Interviewer: A loop leucine of the antirestriction protein ArdA, from Bacillota, lies against both a tyrosine and an arginine of an 83-residue minibinder.

The target, ArdA, reads: MDKGIVFRAYIENLGLYNSGIDCGKWISFPLKCSNGNLKNEIRKILSEIQIDEMGKHEYFFADFDSAIVGLTRCLYEYDNITLLNYLANEIVKMDCSIEKFESMLEYGTSTYSTSELISLIRSSDSFLFLDNVNSDYDLGYEYAENSGLFTESLNDLGTLRNYIDYEGYGRDIRLREGGMYTLHGYISMTDDIKTSFDAASL

The starting binder reads: MEELIRRFLEEAFDLYERGEFRNSDIVEAYIRDFLEENGMSEREIRQFRRFLRDALERRDGRDRNYLEFLYLIYVNAVLYFLQ

The predicted pose of the binder on its target:
């Protein structure tokens, strides 16, 4: 993520919005806490949109923006700042590539809440992602030629190797695995979502 | 606004296919020139990015080479805005 920003959100004073007054601002996630105190940074943001320390006026997120394709449609107007900040930090430290993450988002499982997104990120090893595999032919070729499973058998075929129905093989693999082609390649879910995240633990 | 963005994308895709977008700085400069030439407000720039995002997420009827082009433009449009 360039500049250390995962996404931005337009936070807005809900009470003033309901009264016809637009009082909000764009904030970037993860939040930068200059003295390491997240609560103070949140308090500062809320005061800038006229929400006092007691939180008498609630807030919501009117809009989101991110370079991560598919992320903003998984973010919700009534999420809270702490949970969004936790999600942003999980994305910064995730062990999968951006391309795999975007493909997992396109796959569409465990994407219906911020807590589900965190669980998804932590379950990246439950997905097979094949970069730049974009058709049934590519998939069949990848499994037959590049997996290492058939190296000796393929060498024994000689010129018959030119007649392998890679497209048919790839189609059967995709249907068996329940996989799909994304912007970045082929993705399939090879195991269940392993970790359940409970937002209440924050 | 949509017609202006569509004409921009048509011209940019022609450059992309010819290999003119060799690095991120060139892509960013091309986007910056478009936005500045048309005097786009902050709201209009967000509409531009939203248009690109929606086109990427929709994907229907587009070949992969065009989608890779859109992805390049979208990522650089977001990076431009962050600066």
């Amino acid at each position: 993520m360039d500049k250390g920003i995962v996404f931005r959100a337009y936070i807005e004073n809900l009470g003033l919005y309901n009264s016809g007054i637009d009082c909000g601002k764009w904030i970037s996630f993860p939040l930068k806490c200059s003295n390491g105190n997240l609560k103070n940074e949140i308090r500062k943001i809320l005061s800038e949109i006229q929400i006092d320390e007691m939180g008498k006026h609630e807030y919501f997120f009117a809009d989101f923006d991110s370079a991560i394709v598919g992320l903003t449609r998984c973010l919700y107007e009534y999420d809270n700042i702490t949970l969004l900040n936790y999600l942003a930090n999980e994305i910064v430290k995730m062990d999968c590539s951006i391309e795999k993450f975007e493909s997992m988002l396109e796959y569409g499982t465990s994407t219906y809440s911020t807590s589900e997104l965190i669980s998804l990120i932590r379950s990246s090893d439950s997905f097979l992602f094949l970069d730049n595999v974009n058709s049934d032919y590519d998939l069949g070729y990848e499994y037959a030629e590049n997996s290492g499973l058939f190296t000796e058998s393929l060498n024994d075929l000689g010129t018959l190797r030119n007649y392998i129905d890679y497209e048919g093989y790839g189609r059967d693999i995709r249907l068996r695995e329940g996989g799909m082609y994304t912007l970045h390649g082929y993705i399939s879910m090879t195991d269940d979502i392993k970790t359940s995240f409970d937002a209440a633990s924050l | 606004m949509e017609e202006l963005i569509r004409r921009f994308l048509e011209e940019a895709f022609d450059l992309y296919e010819r290999g003119e977008f060799r690095n991120s700085d060139i892509v960013e400069a091309y986007i910056r020139d478009f936005l500045e030439e048309n005097g786009m407000s902050e709201r209009e720039i967000r509409q531009f990015r939203r248009f690109l995002r929606d086109a990427l997420e929709r994907r229907d009827g587009r070949d992969r080479n065009y989608l890779e082009f859109l992805y390049l433009i979208y990522v650089n449009a977001v990076l431009y805005f962050l600066q």

How are swaps in the binder judged?

Designer: Each step is compared with the parent, the best design so far. Every structure, and every gain, loss or tie, is a computed estimate rather than a measurement.

Interviewer: What does R49K/R53T do in helix 3?

Designer: It scores below the parent. Lys49 keeps the salt bridge to target Asp65 but sits near the positive target Arg8, while Thr53 loses the hydrogen bond to target Thr72. Either could be responsible.

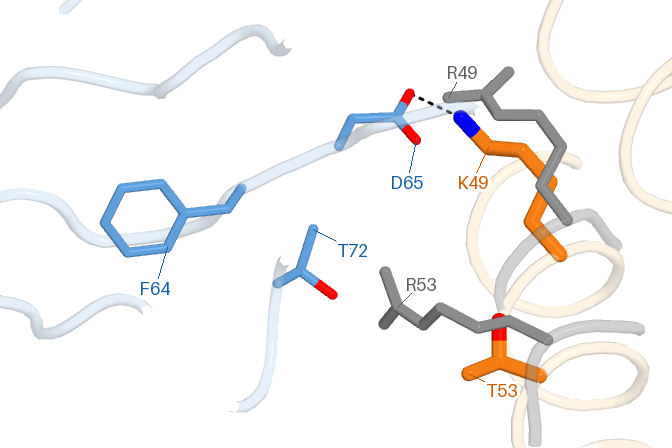
R49K/R53T near target Phe64, Asp65 and Thr72, with old side chains gray, new ones orange and target residues blue. Only one of the repeated predictions is pictured each time, with dashes for its possible hydrogen bonds; the text counts only contacts that most of the models share.

Interviewer: And R46H/F81I?

Designer: The pair is predicted to be harmless, and the parent stays. His46 gains packing against target Trp26 and a hydrogen bond to target Asp63, while Ile81, in helix 4, mostly loses contact with target Arg8. The effects may cancel.

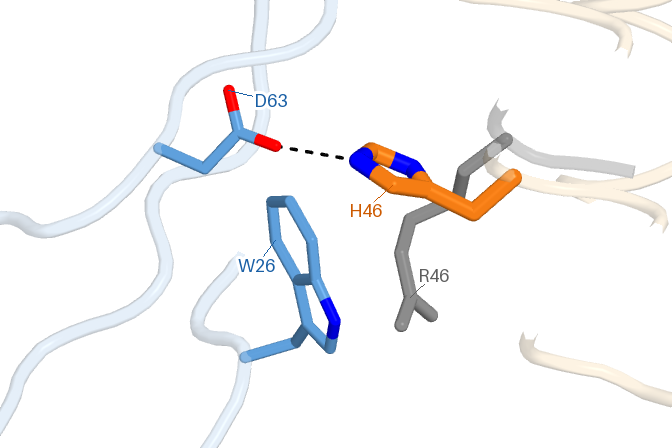
R46H with target Trp26 and Asp63.

Interviewer: What about R46A/R53K?

Designer: It scores level with the parent and is set aside. Ala46 gives up only a glancing contact with target Trp26, and Lys53, still a long donor, keeps the hydrogen bond to target Thr72.

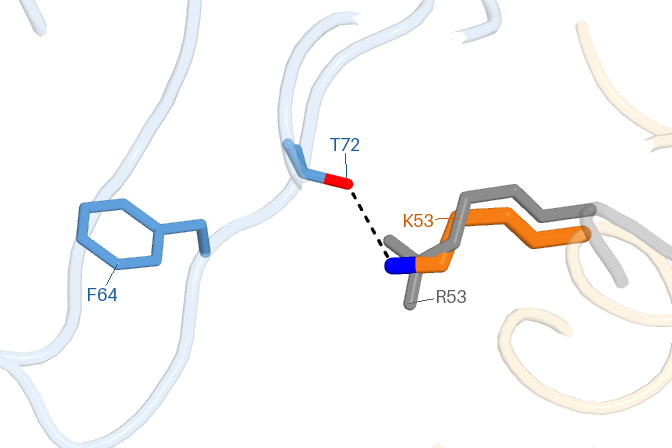
R53K beside target Phe64 and Thr72.

Interviewer: How does F81S/L82E fare, at the end of helix 4?

Designer: It is favored by the calculation and becomes the parent. Both positions stop packing against target Arg8, Glu82 still meets target Ile5, and binder Arg53 gains a hydrogen bond to the backbone of target Phe64. Polar side chains may suit this charged neighborhood.

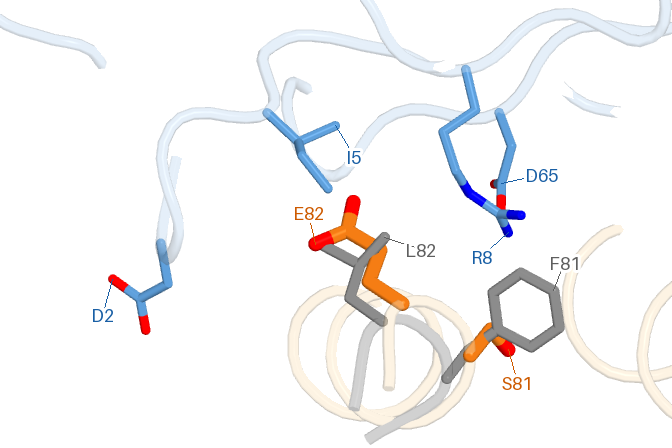
F81S/L82E among target Asp2, Ile5, Arg8 and Asp65.

Interviewer: And E28Q/Q47F, in helices 2 and 3?

Designer: This is a far better predicted binder, and it is carried forward. Neither position holds a steady target contact before or after, so direct contacts don't explain it. Elsewhere, binder Ser81 now hydrogen-bonds to target Arg8, and binder Glu82 rests against that arginine.

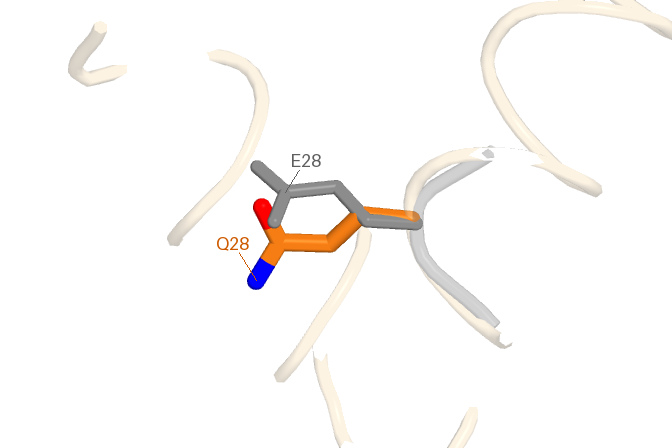
E28Q, with no target residue close enough to draw.

Interviewer: What happens with Y71K/S81A?

Designer: It is predicted to destabilize the complex. Binder Tyr71, in helix 4, nestles against target Val69, Glu102, Leu183 and His184. Lysine forms a salt bridge with that glutamate and a hydrogen bond with the histidine, but leaves the leucine. Ala81 also forfeits the hydrogen bond to target Arg8, so the cost may be shared.

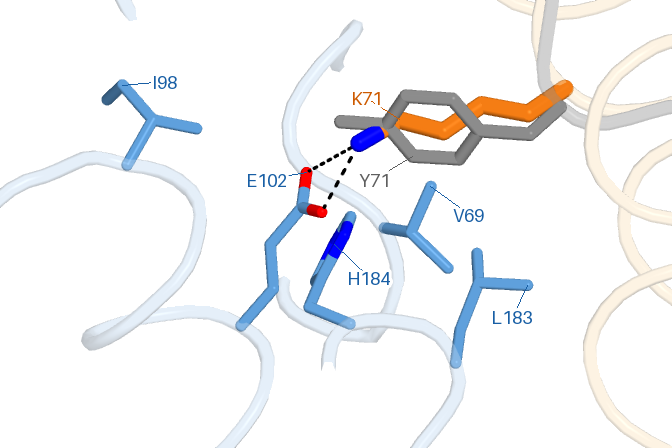
Y71K amid target Val69, Glu102, Leu183 and His184.

Interviewer: And R64N/Y71Q?

Designer: That scores far below the parent. Binder Arg64, early in helix 4, hydrogen-bonds to target Asn134 and the backbone of target Thr182 and Leu183; the shorter asparagine hardly reaches this area. Gln71 keeps tyrosine's hydrogen bond to target Glu102 but packs less broadly.

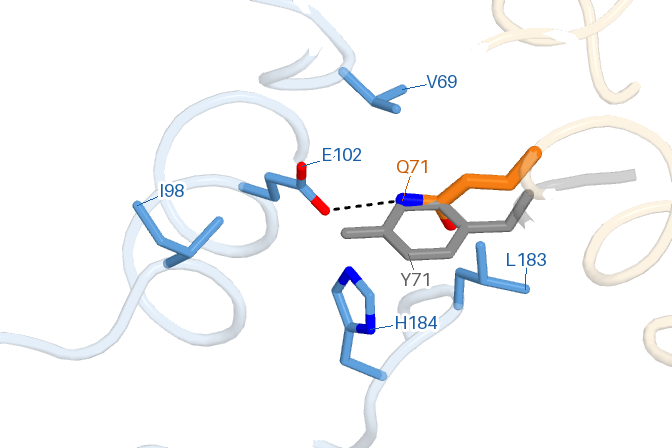
Y71Q facing target Val69, Glu102, Leu183 and His184.

Interviewer: What comes of E57G/V78M?

Designer: The calculation strongly disfavors it. Gly57 loses the salt bridge to target Arg73 and may loosen helix 3. Met78 extends valine's contact with target Ser66 and Ala67 to Asp65, but binder Arg53 and Ser81 lose their hydrogen bonds to the target.

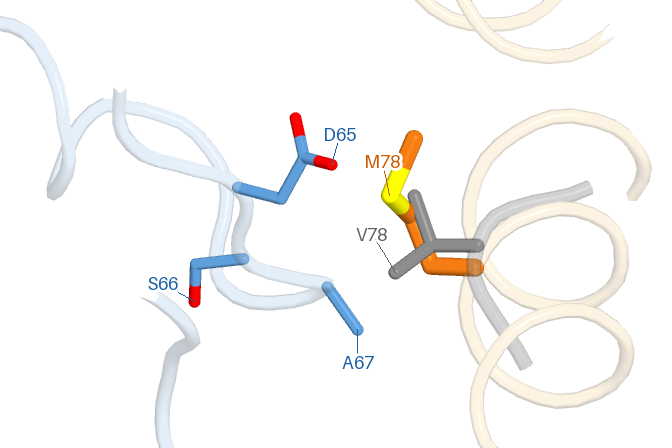
V78M against target Asp65, Ser66 and Ala67.

Interviewer: How about L67F/L79A, in helix 4?

Designer: It is predicted to be very harmful. Position 67 only grazes target Leu183 either way, while Ala79 largely loses leucine's packing against target Asp2. That loss may matter, or the bulkier Phe67 may disturb the binder's fold.

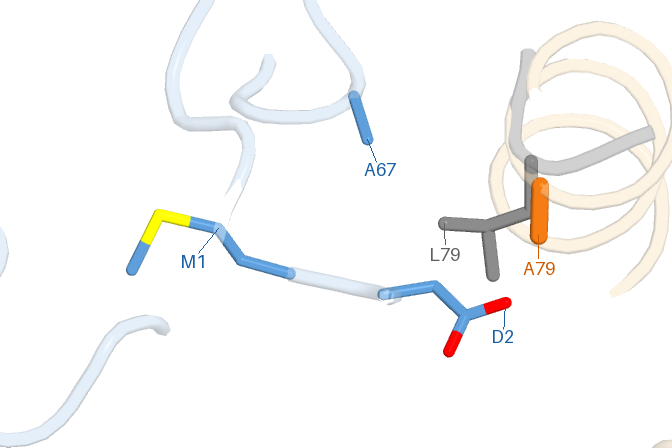
L79A near target Met1, Asp2 and Ala67.

Interviewer: And Y71F/Y74L?

Designer: It is a much poorer predicted binder, with no reliable placement on the target. Phe71 lacks the hydroxyl for bonding to target Glu102. Leu74 replaces a tyrosine that leans on target Val69 and hydrogen-bonds to the backbone of target Ser66. These polar links plausibly help position helix 4.

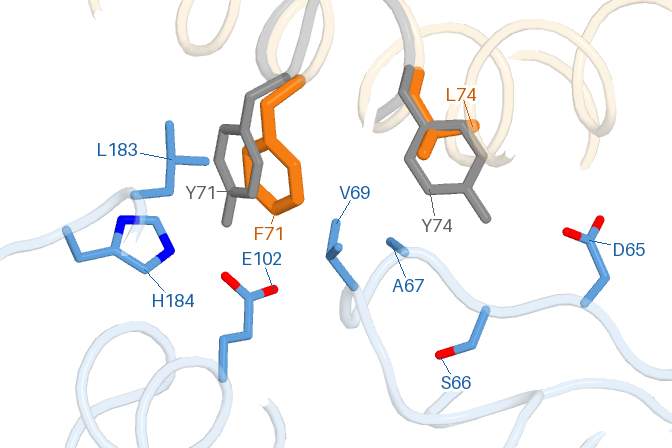
Y71F/Y74L laid onto the parent's pose, with target Ser66, Val69 and Glu102.

Interviewer: What does R53V/V75A give?

Designer: It scores far below the parent, and its binding geometry is uncertain. Valine's side chain cannot replace arginine's hydrogen bonds to target Phe64 and Thr72. Binder Val75 only brushes target Ala67, though shrinking it could affect the fold.

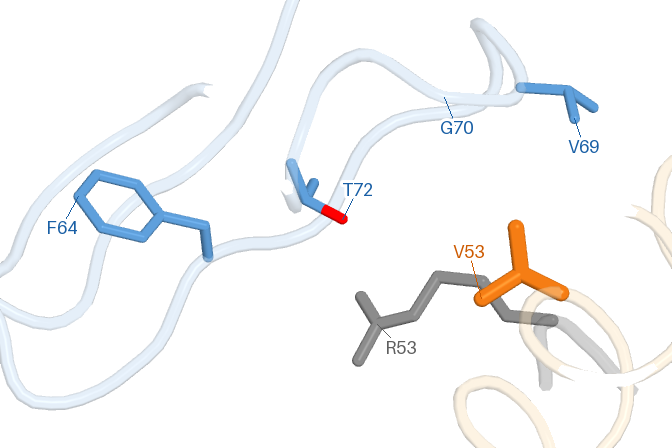
R53V with target Phe64, Val69, Gly70 and Thr72.

Interviewer: And R64W/V78F?

Designer: This step is predicted to destabilize the complex greatly. Trp64 lies against target Asn134, Thr182 and Leu183 without arginine's hydrogen bonds. Phe78 spreads onto target Arg8 and Asp65, and binder Arg53 loses its bond to target Phe64. Extra packing apparently doesn't repay the lost bonds.

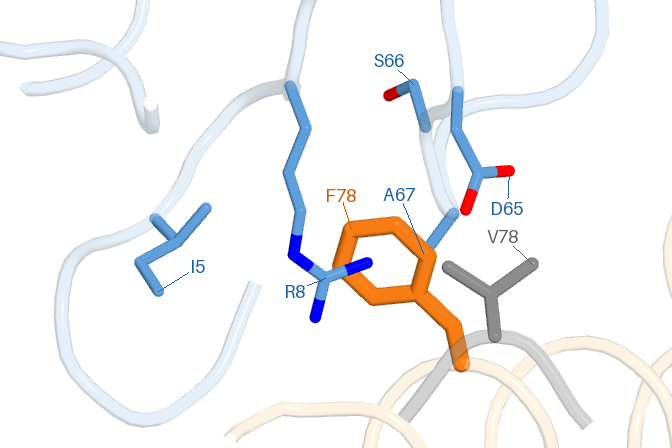
V78F beside target Arg8, Asp65, Ser66 and Ala67.

Interviewer: Where does R49E/E57L land?

Designer: It scores far below the parent, with no trustworthy model of the complex. Both original residues form salt bridges. In the parent's arrangement, Glu49 would face the similarly negative target Asp65, and Leu57 would offer no charge to target Arg73.

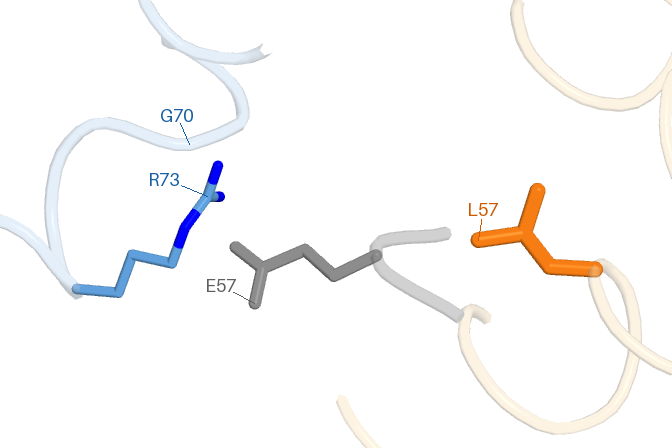
E57L laid onto the parent's pose, near target Gly70 and Arg73.

Interviewer: And E57D/Y71R?

Designer: It is predicted to be harmless, though it doesn't replace the parent. Asp57 preserves the bridge to target Arg73. Arg71 pairs with target Glu102 while still covering target Val69, Leu183 and His184, so it seems able to fill both of tyrosine's roles.

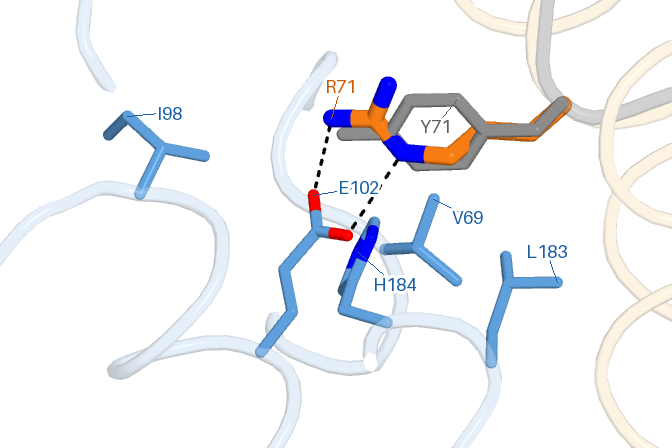
Y71R among target Val69, Glu102, Leu183 and His184.

Interviewer: What about V75I/E82L?

Designer: It is disfavored by the calculation. Ile75 settles against target Ala67. Leu82 trades contact with target Ile5 for target Asp2, and its backbone hydrogen-bonds to target Lys3. Binder Arg59 loses a bond to the backbone of target Tyr181, but the contacts offer no clear explanation.

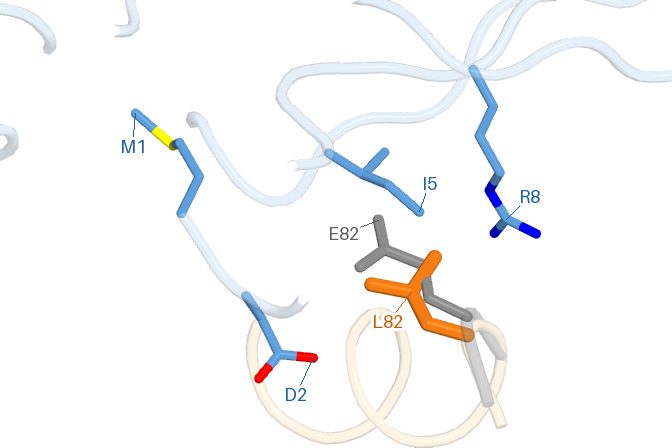
E82L with target Met1, Asp2, Ile5 and Arg8.

Interviewer: And R46P/L79A?

Designer: The pair is predicted to be very harmful. Arginine's packing against target Trp26, present in this parent, disappears, as does leucine's against target Asp2. Proline may also distort helix 3, where binder Arg53 switches partners. L79A again comes with another swap, so its own cost is unknown.

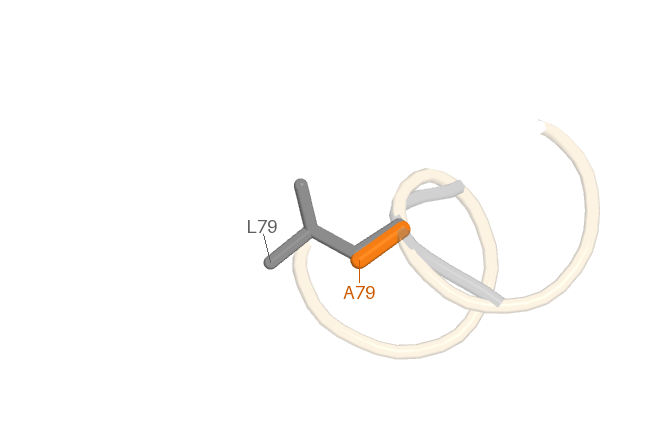
L79A, with the old binder laid onto the new pose and no target residue near enough to draw.

Interviewer: How does R46L/R64N do?

Designer: It is a far poorer predicted binder. Leu46 leaves target Trp26, and Asn64 touches target Asn134 without arginine's hydrogen bonds. Each replacement of binder Arg64 loses those bonds and accompanies a large drop, which suggests that they matter.

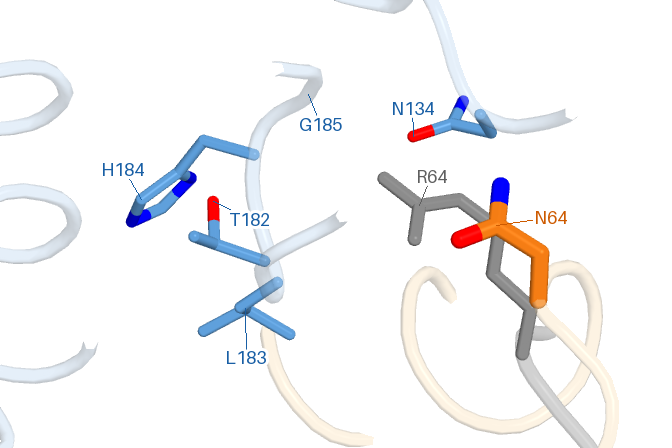
R64N near target Asn134, Thr182 and Leu183.

Interviewer: And I45Q/E68L?

Designer: It is predicted to stabilize the complex and becomes the parent. Position 45, in helix 3, has no lasting target contact either way. In helix 4, Leu68 presses against target Leu183, which glutamate only skims. That hydrophobic pairing is a plausible cause, though not isolated, and the gain comes despite binder Arg59 and Arg64 losing bonds to the backbone of target Tyr181 and Thr182, respectively.

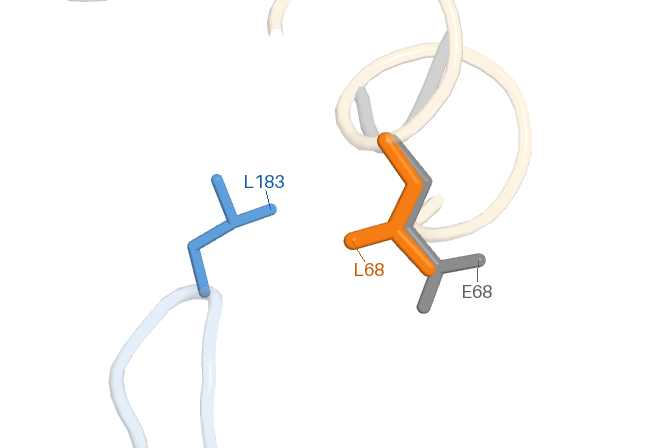
E68L beside target Leu183.

Interviewer: Which design is best overall?

Designer: The one carrying E28Q/I45Q/Q47F/E68L/F81S/L82E. It scores far above the start, and its interface is predicted with confidence.

Its sequence is: MEELIRRFLEEAFDLYERGEFRNSDIVQAYIRDFLEENGMSEREQRFFRRFLRDALERRDGRDRNYLLFLYLIYVNAVLYSEQ

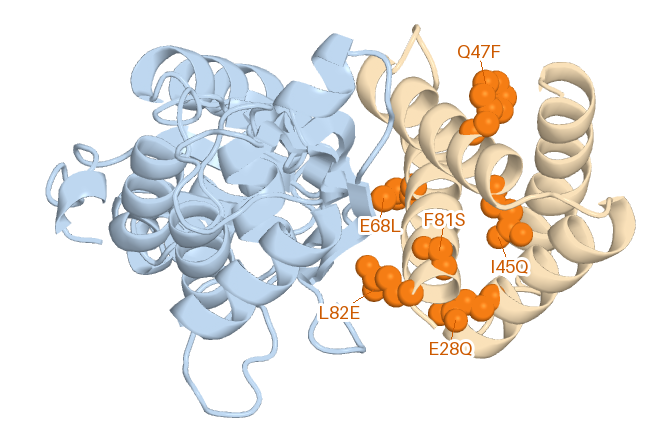
The whole final complex, target pale blue and binder pale orange, with side chains that differ from the start as orange spheres.

Interviewer: So what does this target want from a binder?

Designer: Swaps come in pairs here, so single-position preferences are inferences. Along binder helix 3 and the following loop, the predictions favor complementary charges: Arg49, Arg50 and Arg59 opposite target Asp65, Asp63 and Glu106, and an acid at 57 opposite target Arg73. Position 53 suits a long donor, arginine or lysine, for target Thr72.

On binder helix 4, they favor Arg64 for hydrogen bonds to the target's loops, leucine at 68 against target Leu183, and tyrosine or arginine at 71 to combine packing with a polar link to target Glu102. The best design also keeps Tyr74, a compact Val78 and Leu79, and ends that helix with polar Ser81 and Glu82. Its Gln28/Phe47 pair is favored without steadily touching the target.

The predictions disfavor designs that break the salt bridges, put proline or glycine in helix 3, enlarge position 78, or trade the hydrogen-bonding side chains at 53, 64, 71 and 74 for short or hydrophobic ones.